The target is the Peptidase S24/S26A/S26B/S26C domain-containing protein.

Target sequence: MGWATGYITKLRAGQVVSFRPRGNSMSPRIESGQLCTVEPVDPRDIRPGDIVLCKVRGTEYLHFVKSVQDGRFQIGNNRGHINGWVGQNAIFGRLVRVEA

Starting nanobody binder, with each chain numbered sequentially: QVQLVESGGGSAQPGGSLRLSCAVSGSLSNILSVGWFRQAPGKQRELVARIFSRYGSTNYADSVKGRFTISRDNGWNTVYLQSNSLKPEDSAVYYCNVLLRGSVPGTFSPYWGQGTQVTVSS

Predicted structure:
């Protein structure tokens, strides 16, 4: 249904994925059209400052983890907007590389 | 090389229980997770449950939360799925999965068993 559904399916099956997200919400960390590589991750390894492929209230994002508390993750963009808090089941992978 | 052998599948009545087992053997360095997926006819393979090796974190599909429990036997390389309160919609082939981190950073190797059929009567 969403833009990342196919990538999430692949990540759950253990595949590393790469894609070119659009938009400026993560600029300058990720500019629109840059190649982003995301890998499977144990959610307990995630720290504030990591960028994750996740789902917040049904919407798929590649955004920052702003805070981690009690096994939950606060998700937000690079423009000060907070998407919300999610649990471990809503984190599908961690960004490991951004390329032109 | 990793080998996975599932057992414990079979028929159950609604409300019944089955305990699935997966014997895991071979070269098991750098495990990220072990788990169970399932596939019903005409549907995509879906995650049922998994446990991450480092901290023991678990993921469950929403459809099985509170009914299924994944566990791992200490030192025996066995993964279990205790499947309680079974429903007809749980009928599927259940596959054991091991996900290893590869020797090259950023690579991952999934391994799958042959599957075991679970059939819950309507």
């Amino acid at each position: 249904m969403g833009w990342a559904t196919g990538y999430i399916t692949k990540l759950r099956a253990g595949q590393v994925v790469s894609f070119r997200p659009r938009g400026n919400s993560m600029s300058p960390r990720i500019e629109s059209g840059q190649l982003c590589t995301v890998e499977p991750v144990d959610p307990r390894d995630i720290r504030p400052g990591d960028i994750v492929l996740c789902k917040v209230r049904g919407t798929e994002y590649l955004h920052f983890v702003k805070s981690v508390q009690d096994g939950r993750f606060q998700i937000g963009n690079n423009r000060g907007h907070i998407n919300g808090w999610v649990g471990q089941n809503a984190i599908f992978g961690r960004l490991v590389r951004v390329e032109a | 090389q990793v080998q996975l052998v599932e057992s414990g599948g079979g028929s159950a009545q609604p409300g019944g229980s089955l305990r699935l087992s997966c014997a895991v053997s071979g070269s098991l360095s750098n495990i990220l997770s072990v788990g169970w997926f399932r596939q019903a006819p005409g549907k995509q393979r879906e995650l049922v449950a998994r446990i991450f090796s480092r901290y023991g974190s678990t993921n469950y599909a929403d459809s099985v939360k509170g009914r299924f429990t994944i566990s791992r036997d200490n030192g025996w390389n066995t993964v279990y799925l205790q499947s309680n309160s079974l429903k007809p919609e749980d009928s599927a082939v259940y596959y054991c999965n091991v996900l290893l981190r590869g020797s090259v950073p950023g690579t991952f190797s999934p391994y799958w068993g042959q599957g075991t059929q679970v059939t819950v009567s309507s």

All structures and binding outcomes here are computed predictions, and none has been tested by experiment.

What does S53A do in the binder's CDR2 loop? It is predicted to improve binding, and this candidate becomes the parent, the design on which further substitutions are made. Neither serine nor alanine holds a steady contact with the target here, so the contacts do not explain the gain.

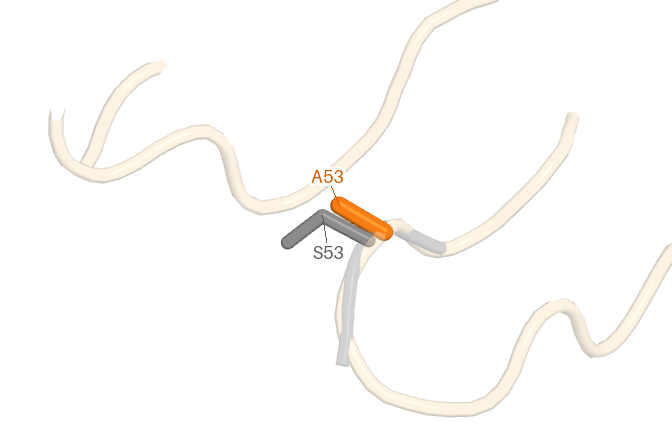
S53A is shown with the old side chain in gray and the new in orange; target residues, blue in other close-ups, are too distant to be drawn. Here and below, any dashes link polar atoms that lie close in one sampled model; the text counts only contacts that most of the models share.

How does L32I, in CDR1, fare? It comes out far behind in the prediction and is dropped. The parent's Leu32 rests against target Pro40, while the candidate cannot be placed reliably on the target. Isoleucine is the same size as leucine but branches nearer the backbone, which suggests that shape matters here.

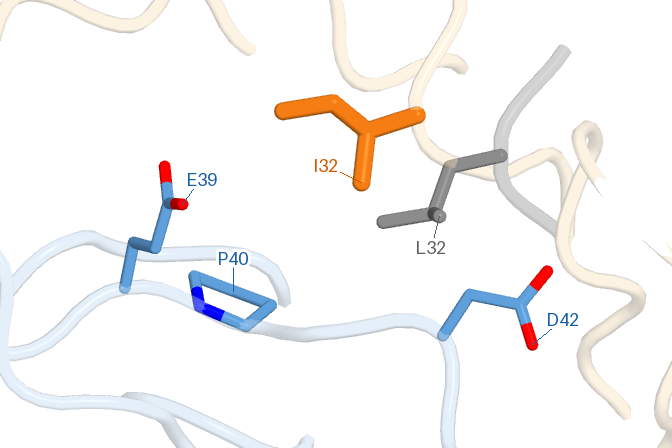
L32I is shown with target Glu39, Pro40 and Asp42.

What follows from F108H in CDR3? The substitution is expected to hurt, so Phe108 stays. Its ring lies against target Val16, Glu39 and Pro40. Histidine keeps the last two and hydrogen-bonds to Glu39, but loses Val16. Elsewhere, CDR3 gains contacts with target Pro40, Val96 and Arg97, while CDR2 loses a hydrogen bond to Asp45 and packing against Asn89. The smaller, more polar ring may cover this patch less well.

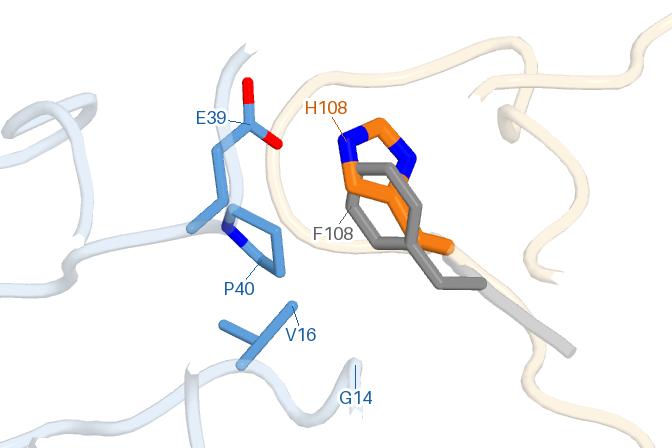
F108H is shown with target Gly14, Val16, Glu39 and Pro40.

And what of G106A/F108H, both in CDR3? This candidate is predicted to bind far worse than the parent and is set aside. Binder Gly106 only grazes target Val16 and Glu39 beforehand, and no dependable complex emerges afterward. Since histidine alone costs less, alanine probably adds to the damage, perhaps by restricting the loop's backbone.

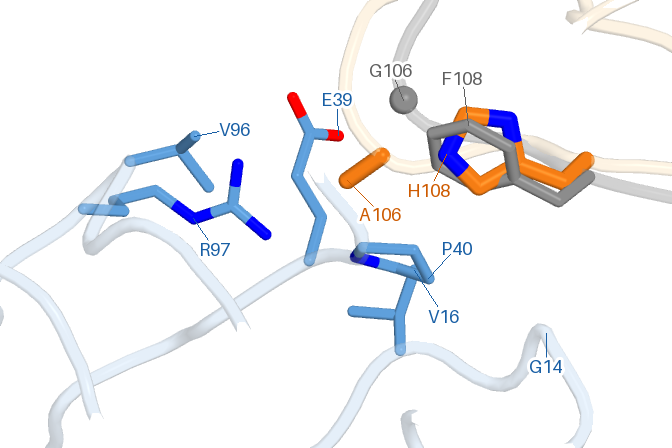
G106A/F108H is shown with target Val16, Glu39, Pro40, Val96 and Arg97.

How does CDR3 respond to L99F? The modelled interface deteriorates sharply, and the parent stands. Binder Leu99 sits against target Gly14, whereas the phenylalanine candidate finds no convincing placement. Packing against glycine means lying close to the target's backbone, where there may be too little room for a ring.

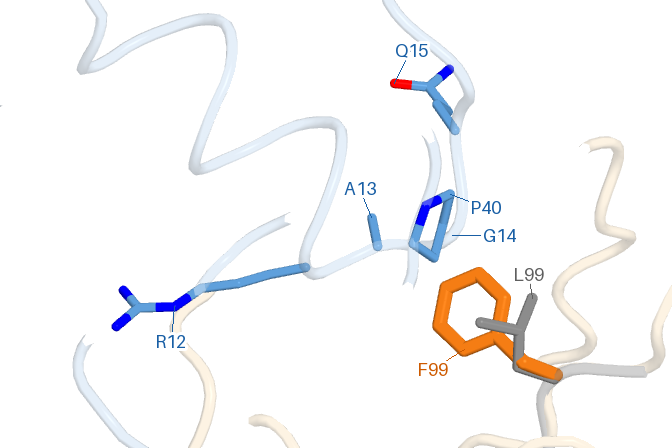
L99F is laid onto the parent's pose, with target Arg12, Ala13, Gly14, Gln15 and Pro40.

What happens with F108W in the same loop? It is predicted to impair binding severely and is not kept. The fit of Phe108 against target Val16, Glu39 and Pro40 gives way to an uncertain binding arrangement. Tryptophan may be too bulky, and together with the histidine result this suggests that being aromatic is not enough.

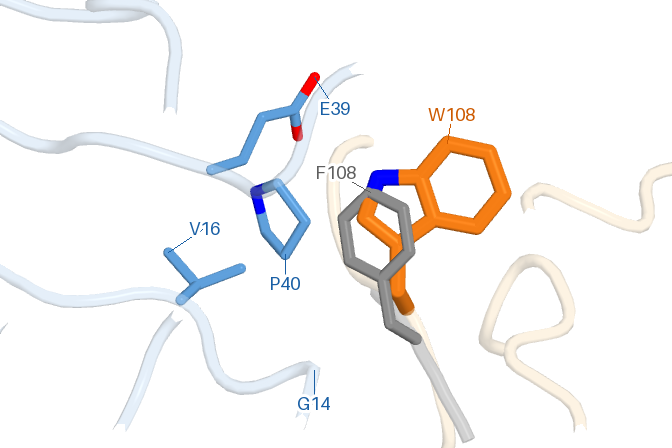
F108W is shown with target Gly14, Val16, Glu39 and Pro40.

Where does S57T, in CDR2, leave the design? It comes out ahead in the prediction and joins S53A in the parent. Ser57 only brushes target Asp42, Arg44 and Gln88, while threonine hydrogen-bonds to Asp42 and leans against Arg44. Its extra methyl group may both supply packing and orient the hydroxyl. The gain comes even though binder Leu32 loosens from target Pro40.

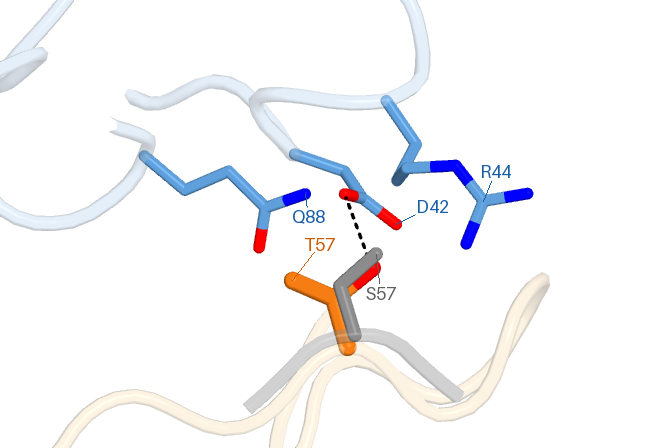
S57T is shown with target Asp42, Arg44 and Gln88.

What comes of I31L/L99V, spanning CDR1 and CDR3? The pair is predicted to bind better, and both substitutions carry forward. Binder position 31 has no steady target contact either way, and Val99 meets target Gly14 as leucine did. Elsewhere, binder Tyr55 gains a backbone hydrogen bond with target Arg44, and a close approach of like charges between binder Arg50 and target Arg12 disappears. The smaller valine may let the binder settle differently, but neither substitution can be credited alone.

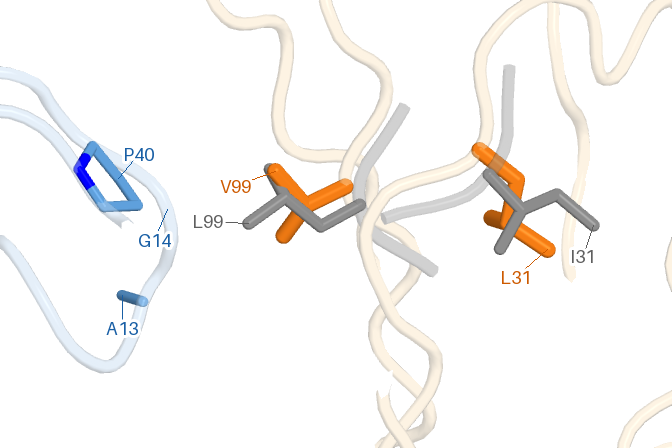
I31L/L99V is shown with target Ala13, Gly14 and Pro40.

How does N30G, in CDR1, compare? It comes out about level in the prediction, so the parent keeps Asn30. Neither residue engages the target steadily, consistent with a position that contributes little to the interface.

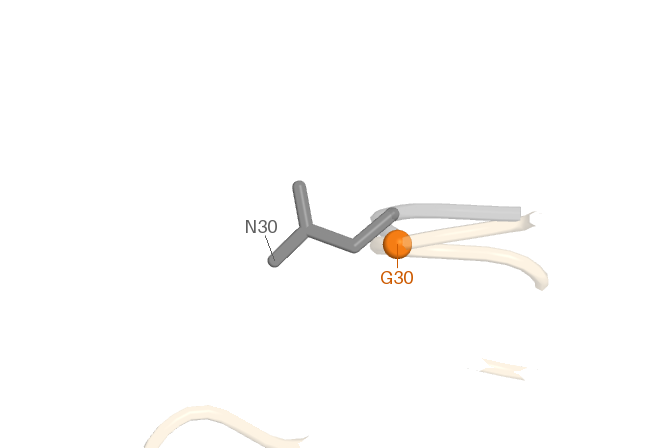
N30G is shown with no target residue near enough to be drawn.

What does R50N/F52V do in CDR2? It is expected to hurt badly and is discarded. In the parent, Arg50 hydrogen-bonds to the backbone of target Arg12, and Phe52 covers target Val41, Asp42 and Pro43. With both side chains shortened, the binder has no reliable placement. Either loss could be responsible.

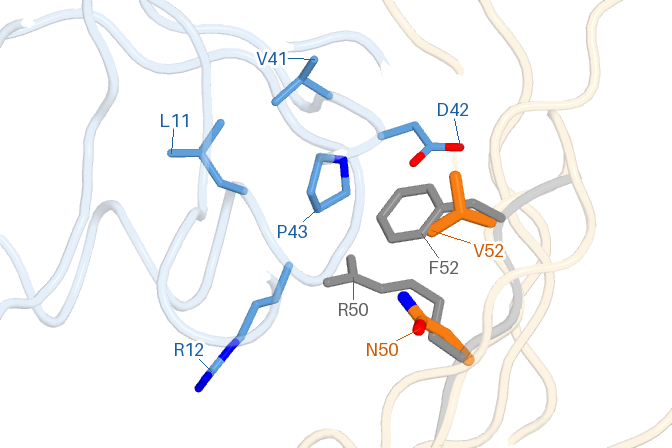
R50N/F52V is laid onto the parent's pose, with target Leu11, Arg12, Val41, Asp42 and Pro43.

How does the CDR3 pair V99L/T107S fare? It is predicted to bind far worse, leaving the parent unchanged. Leu99 keeps valine's contact with target Gly14 and also reaches Pro40, while neither residue at binder position 107 makes a steady contact. These contacts do not explain so large a loss. A preference for valine would fit the earlier candidates, but T107S may share the blame.

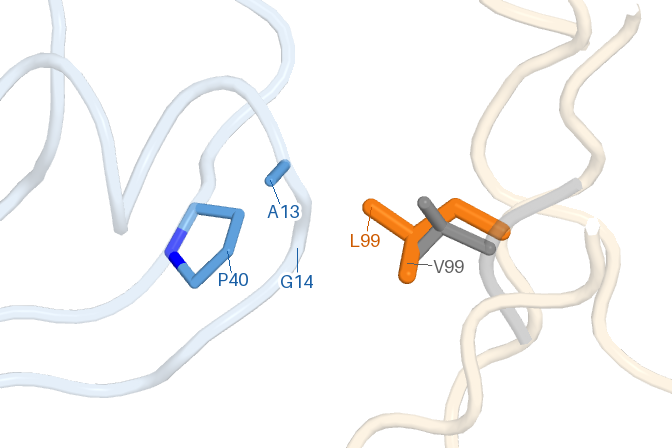
V99L is shown with target Ala13, Gly14 and Pro40.

What is the effect of F52W in CDR2? The modelled interface deteriorates, and Phe52 stays. Tryptophan retains target Val41, Asp42 and Pro43 and adds Pro40, while binder Arg50 gains packing against target Arg12. However, binder Tyr55 loses its backbone hydrogen bond with target Arg44, and binder Asn59 loses its hold on target Asn89. The larger ring may win its extra contact by displacing the rest of the loop.

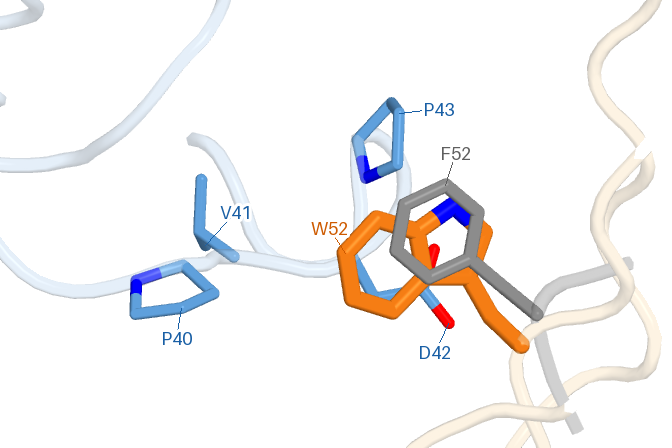
F52W is shown with target Pro40, Val41, Asp42 and Pro43.

What follows from R101K in CDR3? Predicted binding is essentially unchanged, and arginine is retained. Binder Arg101 forms a salt bridge with target Asp45 in the starting design but only skims it in this parent. Lysine makes no steady contact, so there seems to be little left to lose.

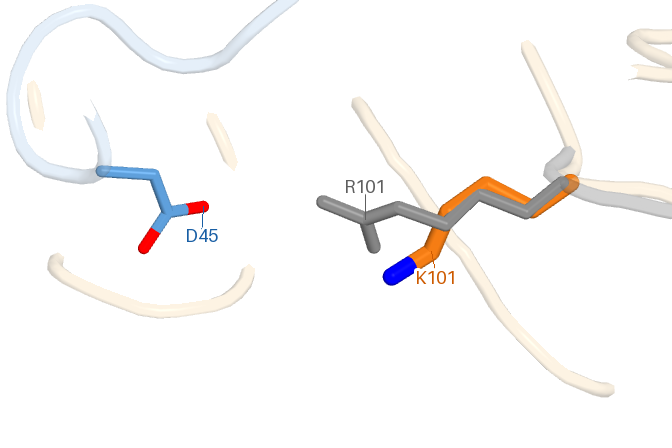
R101K is shown with target Asp45.

How does CDR2 take F52V on its own? The candidate falls far behind in the prediction and is dropped. Without the ring that covers target Val41, Asp42 and Pro43, no trustworthy complex is found. Valine is probably too short to span that stretch. This substitution could account for the R50N/F52V result by itself, leaving the effect of R50N unknown.

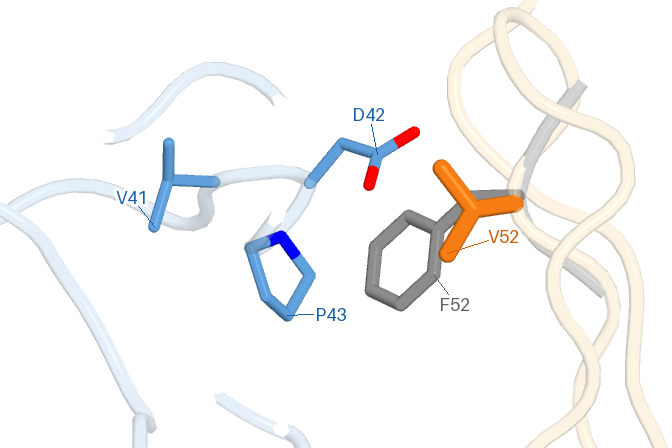
F52V is laid onto the parent's pose, with target Val41, Asp42 and Pro43.

What about F52D/V99F, across CDR2 and CDR3? The pair is predicted to impair binding greatly, and neither substitution is kept. The parent's Phe52 lies on target Val41 to Pro43 and its Val99 on Gly14, but the candidate has no well-defined position. Aspartate may be repelled by target Asp42, and phenylalanine may again crowd Gly14, though the two effects cannot be separated.

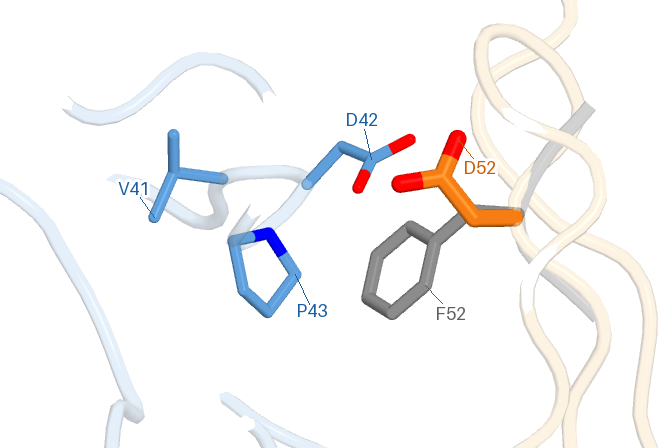
F52D is laid onto the parent's pose, with target Val41, Asp42 and Pro43.

Where does N59Y, in CDR2, leave the design? It is predicted to bind about as well as the parent, which keeps Asn59. Both side chains rest against target Asn89, but tyrosine exchanges the hydrogen bond to Asn89 for one to target Arg12, against which binder Arg50 also now packs. The gains and the loss appear to cancel.

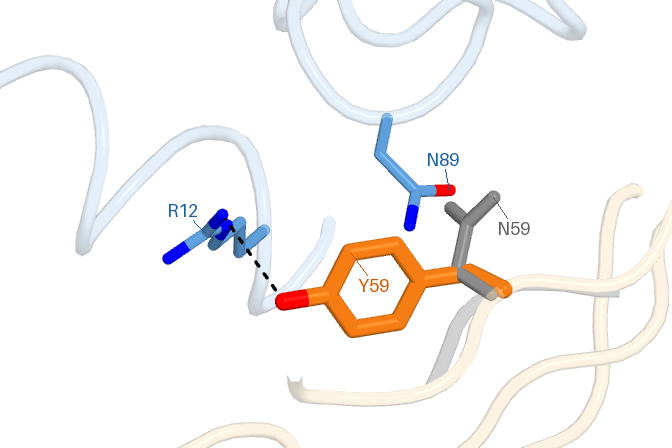
N59Y is shown with target Arg12 and Asn89.

What comes of L32F/T107N, in CDR1 and CDR3? The modelled interface improves, and this candidate becomes the parent. Leu32 hardly reaches target Pro40 and Asp42, whereas Phe32 lies across Pro40, Val41 and Asp42. Asn107 brushes target Val16, where threonine had no steady contact.

Nearby, binder Pro105 and Pro110 gain packing against target Val96 and Gly14 respectively, and binder Gly106 gains a backbone hydrogen bond to target Glu39. In exchange, CDR2 gives up the packing of Phe52 against target Val41, the backbone bond of Tyr55 with target Arg44, and the bond of Thr57 to target Asp42. The broad ring is a plausible source of the gain, but neither substitution is tested alone.

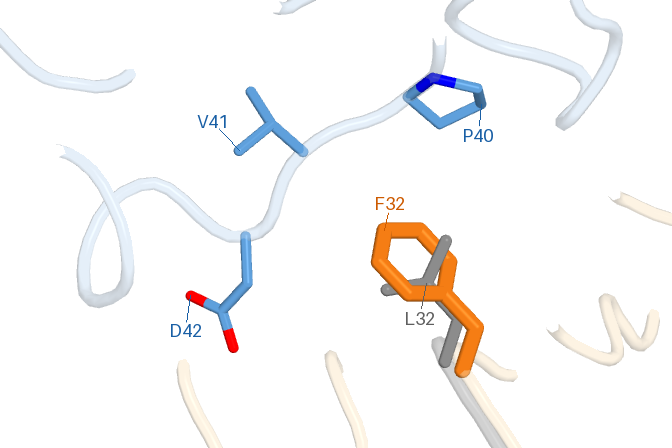
L32F is shown with target Pro40, Val41 and Asp42.

How does F32I/T57R, in CDR1 and CDR2, compare? It is expected to hurt greatly and is set aside. The parent's Phe32 covers target Pro40 to Asp42, and its Thr57 lightly touches target Asp42, Arg44 and Gln88; the candidate cannot be placed with confidence. Isoleucine has already fared poorly at position 32, and arginine could be repelled by target Arg44, so both may contribute.

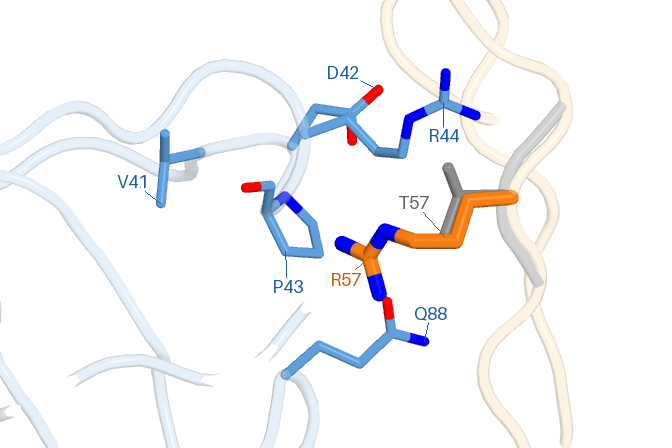
T57R is laid onto the parent's pose, with target Asp42, Pro43, Arg44 and Gln88.

What does F32Y do in CDR1? It comes out far behind in the prediction, so Phe32 stays. Tyrosine still lies against target Pro40 and Val41, loses the packing against Asp42, and hydrogen-bonds to the backbone of all three. Binder Thr57 also regains its bond to target Asp42 and its packing against Arg44. The contacts do not explain the loss, although stripping water from the added hydroxyl might cost more than the new bonds repay.

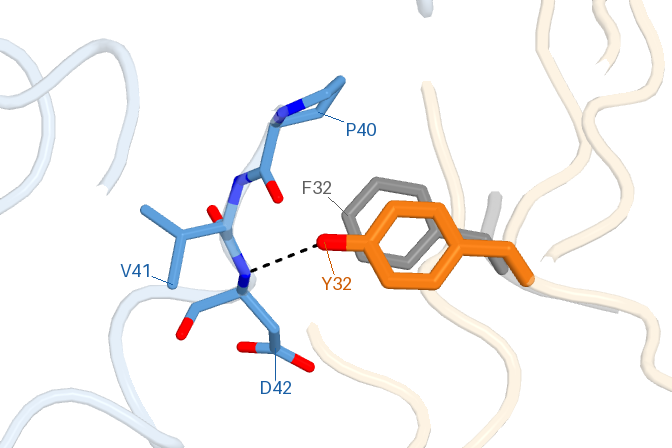
F32Y is shown with target Pro40, Val41 and Asp42.

The best design overall carries I31L/L32F/S53A/S57T/L99V/T107N. It is predicted to bind far better than the starting nanobody, and its interface is modelled with confidence.

Final sequence: QVQLVESGGGSAQPGGSLRLSCAVSGSLSNLFSVGWFRQAPGKQRELVARIFARYGTTNYADSVKGRFTISRDNGWNTVYLQSNSLKPEDSAVYYCNVVLRGSVPGNFSPYWGQGTQVTVSS

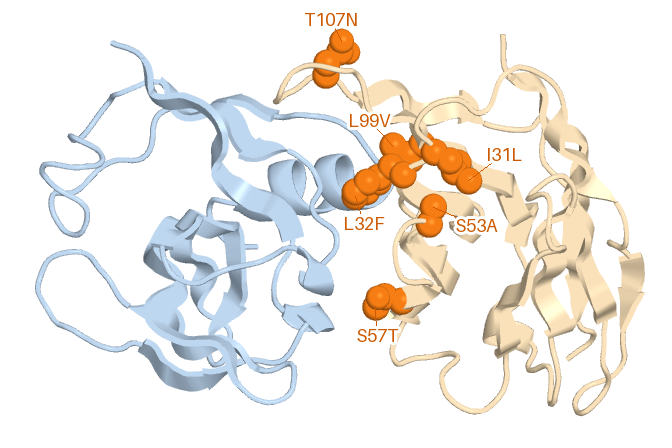
The whole final complex is shown with the target in pale blue, the binder in pale orange, and the side chains that differ from the start as orange spheres.

Against this target, the predictions favor closely fitted nonpolar side chains around the stretch from Glu39 to Pro43. Three binder phenylalanines cover it: Phe32 on target Pro40 to Asp42, Phe52 on Asp42 and Pro43, and Phe108 on Glu39, Pro40 and nearby Val16. Opposite target Gly14, a compact residue such as Val99 appears preferable, although the support for Val99, like that for Phe32 over leucine, comes from paired substitutions. Ala53 and Thr57 are each favored over serine.

Polar contacts surround this packing in the final model. Binder Arg54 forms a salt bridge and Tyr55 a hydrogen bond with target Asp45, while binder Arg50, Thr58 and Asn59 hydrogen-bond to target Arg12, Gln88 and Asn89 respectively. Binder Pro105 and Gly106 add backbone bonds with target Arg97 and Glu39, and framework residues Phe37 and Trp112 rest on the target helix around Ala13. Most of these positions are not varied alone, so their individual worth is uncertain, though position 59 also accepts tyrosine.

The predictions disfavor isoleucine or tyrosine at binder position 32, valine or tryptophan at 52, phenylalanine at 99, and histidine or tryptophan at 108, and they suggest keeping glycine at 106. At the packing positions, they favor a nonpolar side chain of matching size and shape over one that simply adds contacts or hydrogen bonds.